A phenylalanine on one strand of the target, DNA polymerase V from Moraxellaceae, lay at the centre of the site, touched by both strands and the second helix of a 72-residue minibinder. All structures and effects reported here were computed, and none was measured.

Target sequence: MTSTYPLTAFEIKPVVITTETYHIPIALERVSAGFPSPAAEYMDGSIDLNKHLIKNKKSTFIVRVNSMSMRDAGISIDDELVVDRSVTAECGDIVIALINNEFTVKTLIIETLESDQQKVWLRAENPEFKSIYPRDNEDIEVWGVVTAVIKNVYKRRRKRS

Starting binder sequence: PTAEEILREVRRYLARGESFVLTYRDPDDDVEIRPVVVIEEEDTEEDFEEVLEDVEDLLRIGEAKERRRRRR

Co-folded model of the target and the binder:
Amino acid sequence: MTSTYPLTAFEIKPVVITTETYHIPIALERVSAGFPSPAAEYMDGSIDLNKHLIKNKKSTFIVRVNSMSMRDAGISIDDELVVDRSVTAECGDIVIALINNEFTVKTLIIETLESDQQKVWLRAENPEFKSIYPRDNEDIEVWGVVTAVIKNVYKRRRKRS
Amino acid sequence: PTAEEILREVRRYLARGESFVLTYRDPDDDVEIRPVVVIEEEDTEEDFEEVLEDVEDLLRIGEAKERRRRRR
């Protein structure tokens, strides 16, 4: 390992946390007056989005999408993905994967061959993008499993420049 | 900042109970990874170790990419 040098891809900043929690009213299939709460995050007929979406707080990350390779899965550039690194990925899961030291978001495909060997590859959900079939010297590392997509569909407000 | 400096700062935030965000954006990736670490009173030492492991993984990945680019 060479001497330490600046990593230009990283930025760390403090975050000021207020004590206020935003409780967002939700419509449940069977919500009634005096709302029964199936979990603490649903108390008072509202939801704390952090507790609703994050099952393992320390293993859950937000990942911002920079590619259209998952368009047909409903994932577009600038969407934010809730990613859980504690979940074991299964075939068909949308994952953040590391291959050749590059992070990508794809569908994990695991196929059992006639020889009982398994073939693992990454499927793009957009025919304009190539799926990734690792070569013999390439390994796919599943970095985390996408558990939710946060899409901002309201675009009317635009920053003045 | 160097990897050692980032780790030192993360450990400082954890020790002081201060929340932080670490952003990893590399031009070769099709995603940007942004761990937002919210420190709460119920957090345990095991929770902090998970944070450190994830940060170390990201730093290792980013460091390897920068070395590869500079060898050319």

That residue was Phe103. The binder's first strand paired with target residues Ala9 to Val15, and its second with Ile62 and Arg64. Each mutant was compared with the baseline, the best design up to that point. All mutations were in the binder.

Predicted binding strength for the leucine 22 to phenylalanine, glutamate 32 to leucine mutant was lower than for the baseline. On the first strand, Leu22 had packed against target Phe10 and Ile12, whereas the ring reached only Phe10, suggesting a poorer fit. Position 32 kept its backbone hydrogen bond to target Arg64.

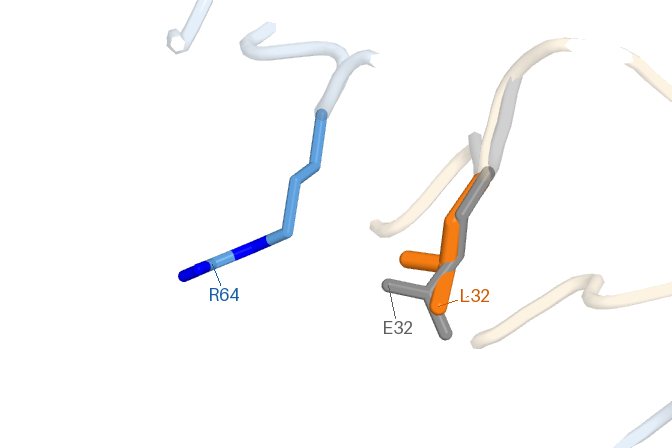
Glutamate 32 to leucine beside target Arg64, with the old side chain gray, the new one orange and target residues blue. Each close-up shows one of several predicted models, with close polar atoms joined by dashes; some don't hold up in repeat predictions, and the text doesn't count them.

With aspartate 30 to serine and leucine 58 to tryptophan, modelled binding deteriorated sharply. The mutant could not be placed reliably. In the loop between the binder's strands, Asp30 had bonded to target Thr104, Val105 and Lys106, while Leu58 in the second helix had rested on target Phe10 and Phe103. Lost charge or added bulk could have been responsible.

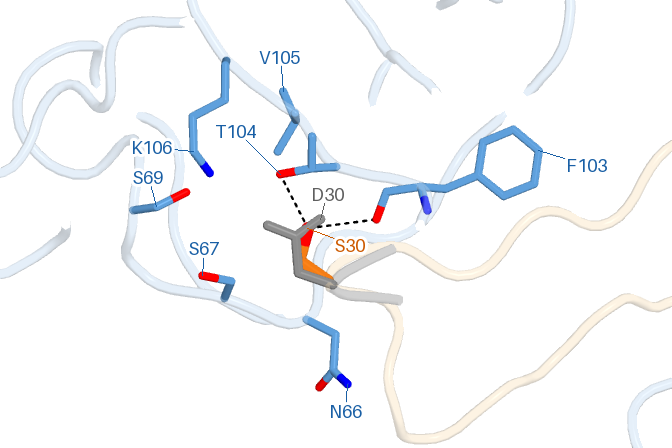
Aspartate 30 to serine, with target Asn66, Ser67, Ser69 and Phe103 to Lys106.

Computed affinity after leucine 22 to lysine and arginine 67 to methionine stood far below the baseline's. No dependable complex emerged. Lysine probably suited the hydrophobic target Phe10 and Ile12 poorly, although helical Arg67 also forfeited its hydrogen bond to target Thr2.

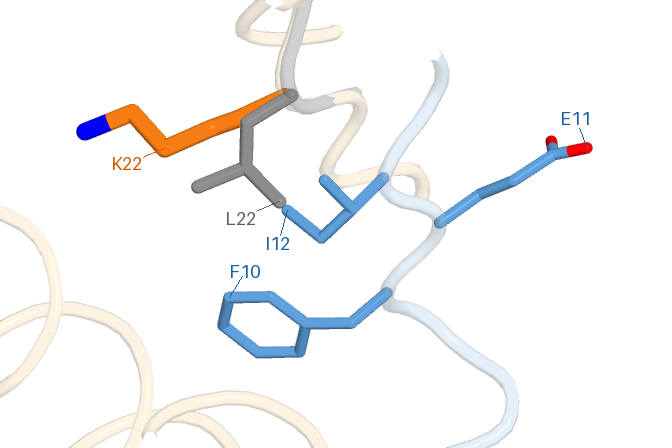
Leucine 22 to lysine, with target Phe10, Glu11 and Ile12.

The proline 1 to alanine, arginine 70 to methionine mutant seemed level with the baseline in predicted binding strength. Position 1 still bonded through its backbone to target Leu7, and methionine lay against target Tyr5 as arginine had, so neither original side chain appeared essential.

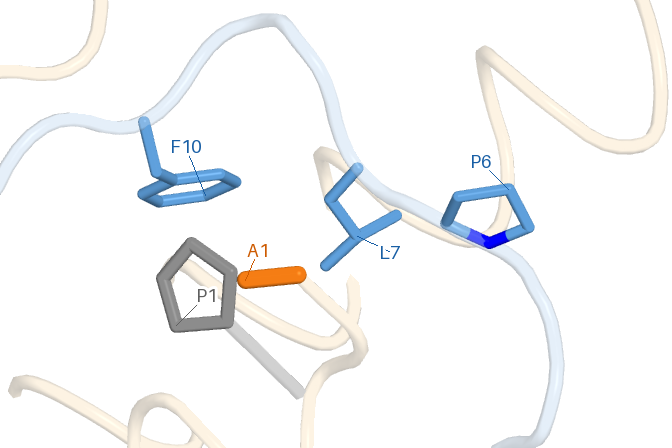
Proline 1 to alanine, with target Pro6, Leu7 and Phe10.

On mutating phenylalanine 20 to asparagine and tyrosine 24 to isoleucine, modelled binding weakened relative to the baseline. The pose was uncertain. Both first-strand rings had covered hydrophobic target surface, Phe20 at Ile12 and Tyr24 at Ala9, Phe10 and Phe103, which smaller side chains presumably did less well.

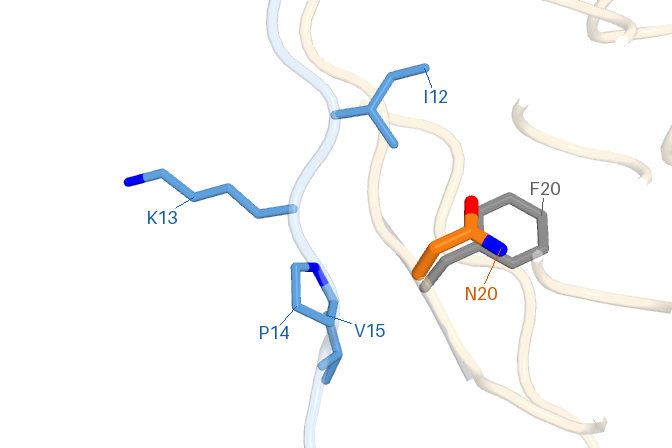
Phenylalanine 20 to asparagine, with target Ile12 to Val15.

Expected affinity after lysine 65 to isoleucine and arginine 68 to tyrosine stood level with the baseline's. These helical residues gave up hydrogen bonds to the target backbone at Asn101 and Asn100. New packing may have compensated, with isoleucine meeting target Leu98 and Phe103 and tyrosine meeting Asn101.

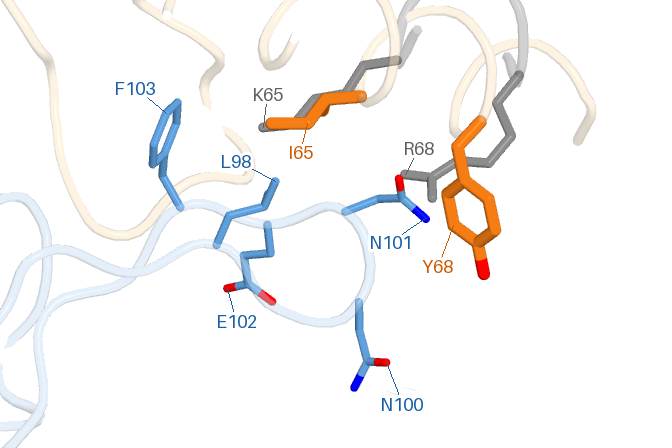
Lysine 65 to isoleucine and arginine 68 to tyrosine, with target Leu98 and Asn100 to Phe103.

Predicted binding strength for the threonine 23 to serine, proline 35 to leucine mutant was higher than for the baseline. Both positions kept their target partners, Glu11 and Phe61 respectively, and binder Ile33 now also reached Phe61. Removing proline may have let the second strand settle, but the mutations were not tested separately. Both were carried forward.

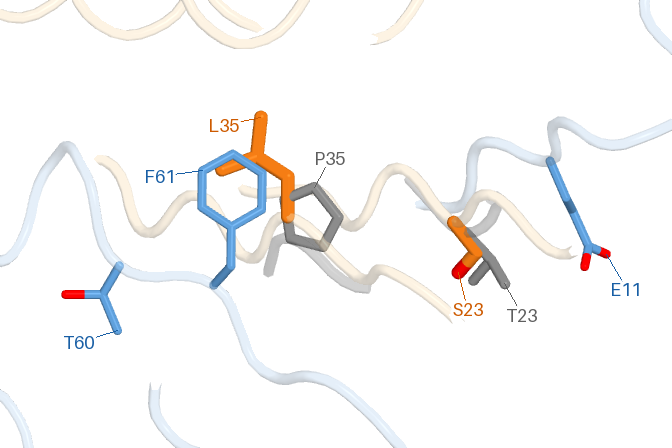
Threonine 23 to serine and proline 35 to leucine, with target Glu11, Thr60 and Phe61.

With alanine 3 to serine and aspartate 54 to glycine, modelled binding declined from the new baseline. Position 3 only grazed target Leu7 in either form. Asp54 had formed a salt bridge with target Arg85 and leaned on Phe61; glycine did neither and may also have loosened the second helix.

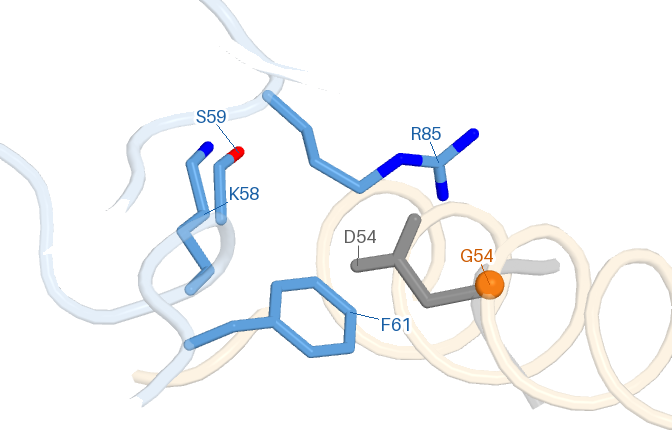
Aspartate 54 to glycine, with target Lys58, Ser59, Phe61 and Arg85.

Computed affinity after isoleucine 33 to valine and isoleucine 39 to tyrosine roughly matched the baseline's. Valine, also branched and suited to strands, retained the packing on target Phe61, Val63, Phe103 and Trp143. Loop position 39 remained marginal to target Lys58.

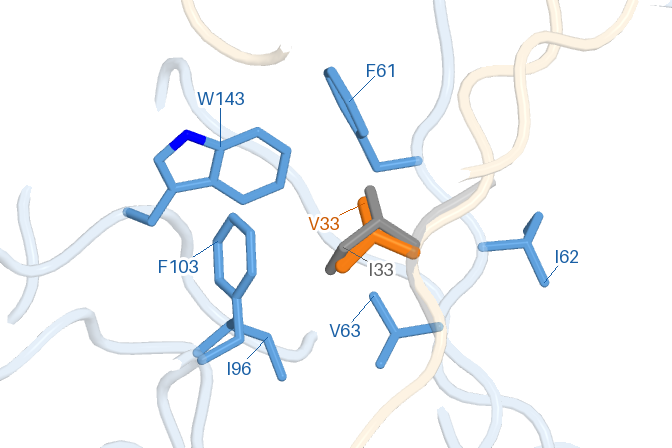
Isoleucine 33 to valine, with target Phe61 to Val63, Ile96, Phe103 and Trp143.

The serine 19 to aspartate, aspartate 30 to glutamate mutant exceeded the baseline in predicted binding strength. Position 19 kept its backbone bond to target Val15. Glu30 preserved the salt bridge to target Lys106 and added hydrogen bonds to Ser67, Ser69 and the Val105 backbone. Its longer reach plausibly helped, although the serine bonds did not persist in later models. Both mutations entered the baseline.

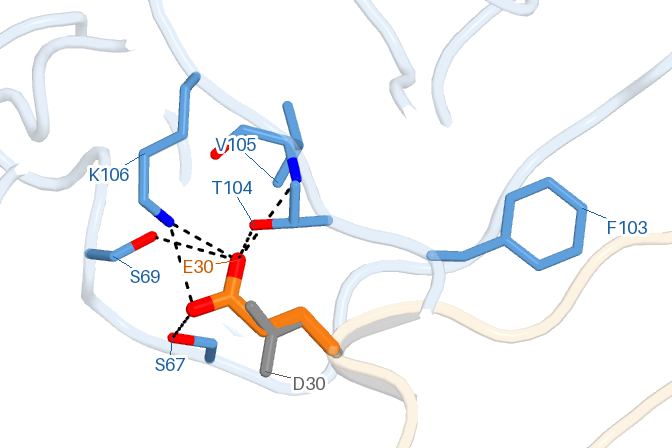
Aspartate 30 to glutamate, with target Ser67, Ser69 and Phe103 to Lys106.

With arginine 34 to tyrosine and lysine 65 to alanine, modelled binding improved over the baseline. Tyr34 stayed on target Ile62 without the salt bridge to Glu80, and Ala65 largely withdrew from target Asn101. These losses did not explain the gain, which may have arisen elsewhere: binder Ser23 and Arg25 made new polar contacts with target Glu11, as did binder Asp57 with target Trp143. Both mutations were retained.

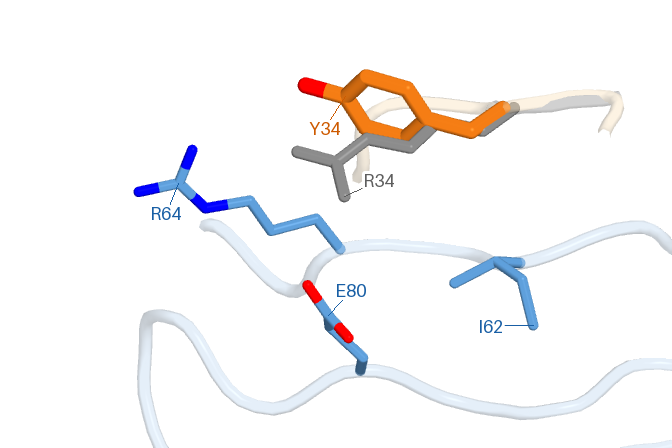
Arginine 34 to tyrosine, with target Ile62, Arg64 and Glu80.

Expected affinity after aspartate 47 to serine and leucine 58 to alanine fell below the baseline's. Both helical residues lost packing, position 47 on target Lys58 and position 58 on target Phe10, Phe61 and Phe103. Alanine seemed too short to fill the space among these rings.

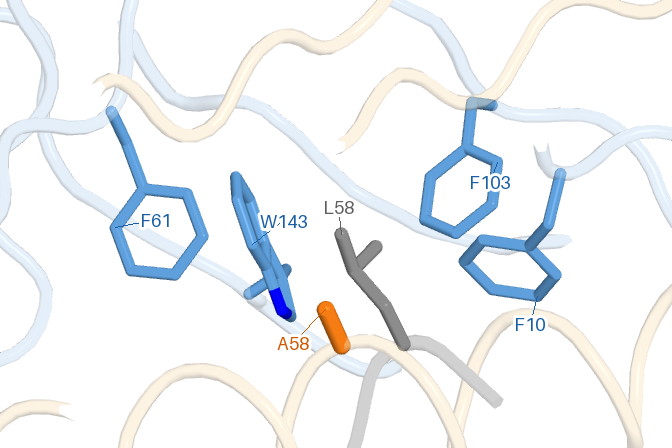
Leucine 58 to alanine, with target Phe10, Phe61, Phe103 and Trp143.

Predicted binding strength for the tyrosine 13 to methionine, aspartate 29 to alanine mutant was lower than for the baseline. In the first helix, methionine kept target Pro14 but lost Ile12. Ala29 could not hydrogen bond to the target Phe103 backbone, and neighbouring Glu30 lost its own bond there, suggesting a less secure loop.

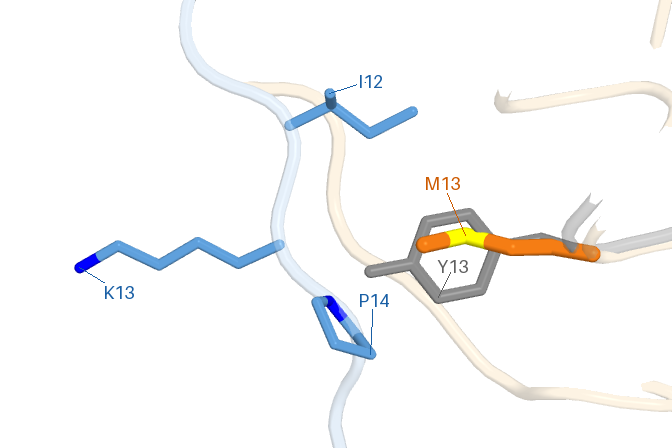
Tyrosine 13 to methionine, with target Ile12, Lys13 and Pro14.

On mutating glutamate 30 to isoleucine and isoleucine 61 to phenylalanine, modelled binding deteriorated greatly. Ile30 kept only a backbone bond to target Asn66, losing the polar network from Phe103 to Lys106. In the second helix, the new ring exchanged target Leu98 and Asn101 for Trp143 while staying on Phe103. Either change could have contributed.

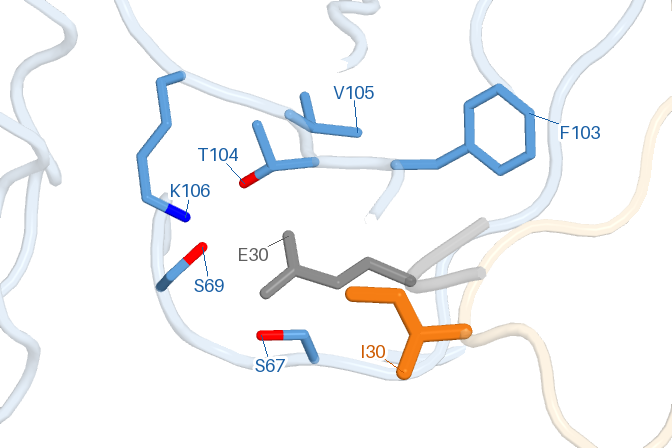
Glutamate 30 to isoleucine, with target Ser67, Ser69 and Phe103 to Lys106.

Computed affinity after glutamate 30 to lysine and leucine 58 to phenylalanine stood below the baseline's. Lys30 lost the same network, as might be expected of a positive charge near target Lys106. Phe58 traded target Phe103 for Trp143. Every mutant lacking an acid at 30, or leucine at 58, had thus fared worse, though always alongside another mutation.

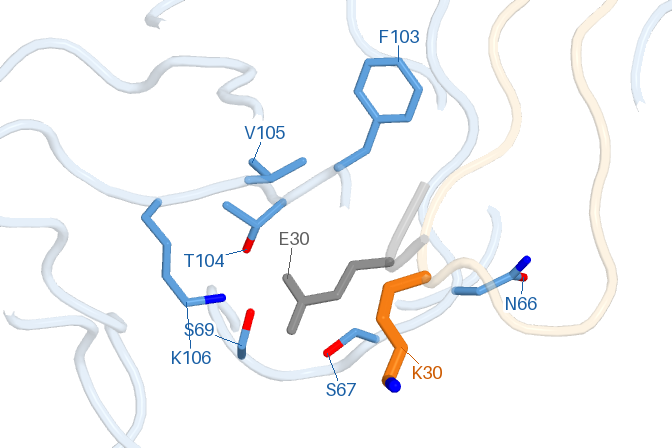
Glutamate 30 to lysine, with target Asn66, Ser67, Ser69 and Phe103 to Lys106.

The isoleucine 6 to serine, leucine 22 to asparagine mutant fell far short of the baseline in predicted binding strength. Both original residues had packed on target Phe10. Their polar replacements bonded instead to the backbone of target Gly34, and binder contacts with target Ile12 and Val15 disappeared. The binder had shifted, apparently for want of a hydrophobic anchor.

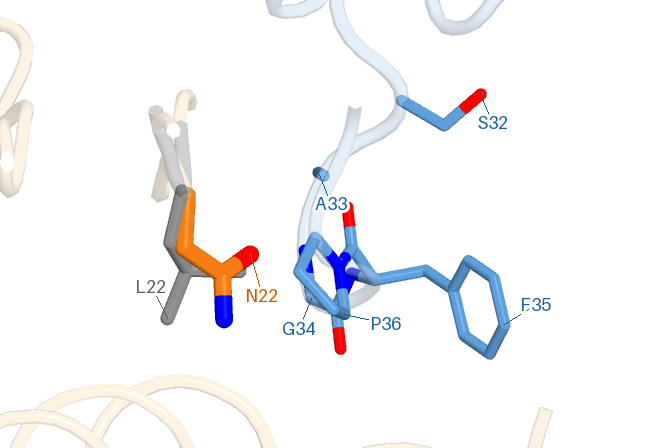
Leucine 22 to asparagine, with target Ser32 to Pro36 and the earlier binder superposed on the new pose.

With glutamate 9 to leucine and leucine 35 to alanine, modelled binding held steady versus the baseline. Leu9 lay on target Ile12 as glutamate had, and Ala35 lost target Ser59 but kept Phe61. A large side chain at 35 therefore seemed unnecessary.

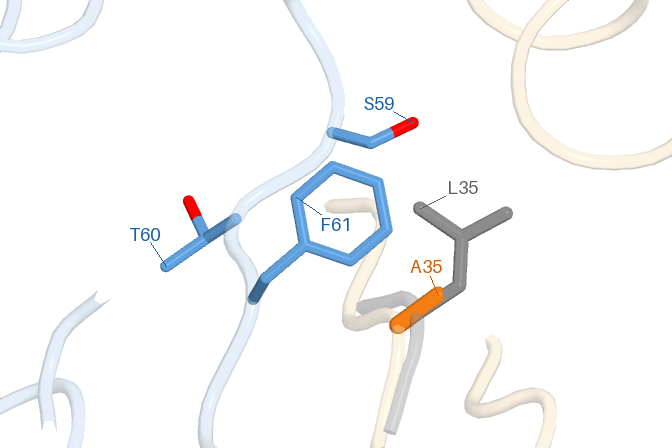
Leucine 35 to alanine, with target Ser59, Thr60 and Phe61.

Expected affinity after phenylalanine 20 to alanine and isoleucine 61 to glycine stood far below the baseline's. Ala20 scarcely reached target Ile12, and Gly61 no longer packed on target Leu98 and Phe103. Stripping hydrophobic cover from both areas was the likely cause.

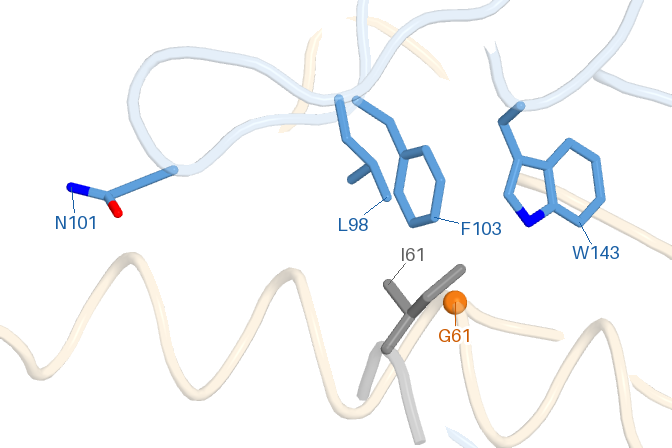
Isoleucine 61 to glycine, with target Leu98, Asn101, Phe103 and Trp143.

The best design combined Asp19, Ser23, Glu30, Tyr34, Leu35 and Ala65. Its interface was modelled with confidence, and its predicted binding was far stronger than that of the starting binder.

Final binder sequence: PTAEEILREVRRYLARGEDFVLSYRDPDDEVEIYLVVVIEEEDTEEDFEEVLEDVEDLLRIGEAAERRRRRR

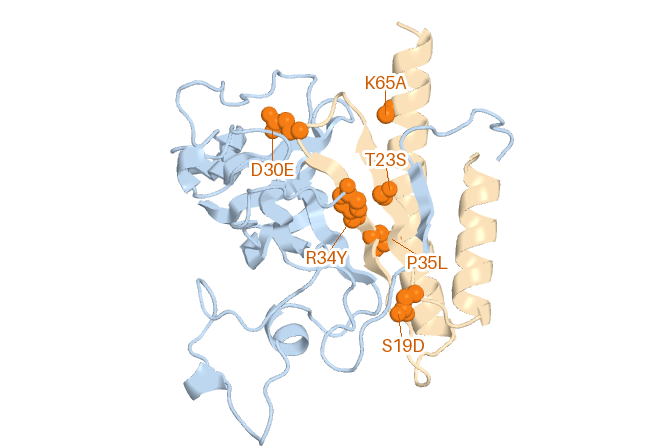
The final complex, with the target pale blue, the binder pale orange and side chains differing from the start as orange spheres.

Because mutations came in pairs, individual preferences remained inferences. The predictions favored backbone pairing along both target strands, supported by hydrophobic side chains of matching size: binder Ile6, Phe20, Leu22 and Tyr24 over target Phe10 and Ile12, and binder Leu58, Ile61 and isoleucine or valine at 33 around target Phe103. They also favored acids at binder positions 29, 30 and 54, with glutamate at 30 facing target Thr104 and Lys106 and aspartate at 54 facing target Arg85. Binder positions 1, 9, 35, 39, 65, 68 and 70 tolerated change. Features to avoid, by these predictions, were polar residues against target Phe10 and Ile12, either aromatic or very small residues at binder positions 22, 58 and 61 where those were tried, and loss of the negative charge at binder position 30.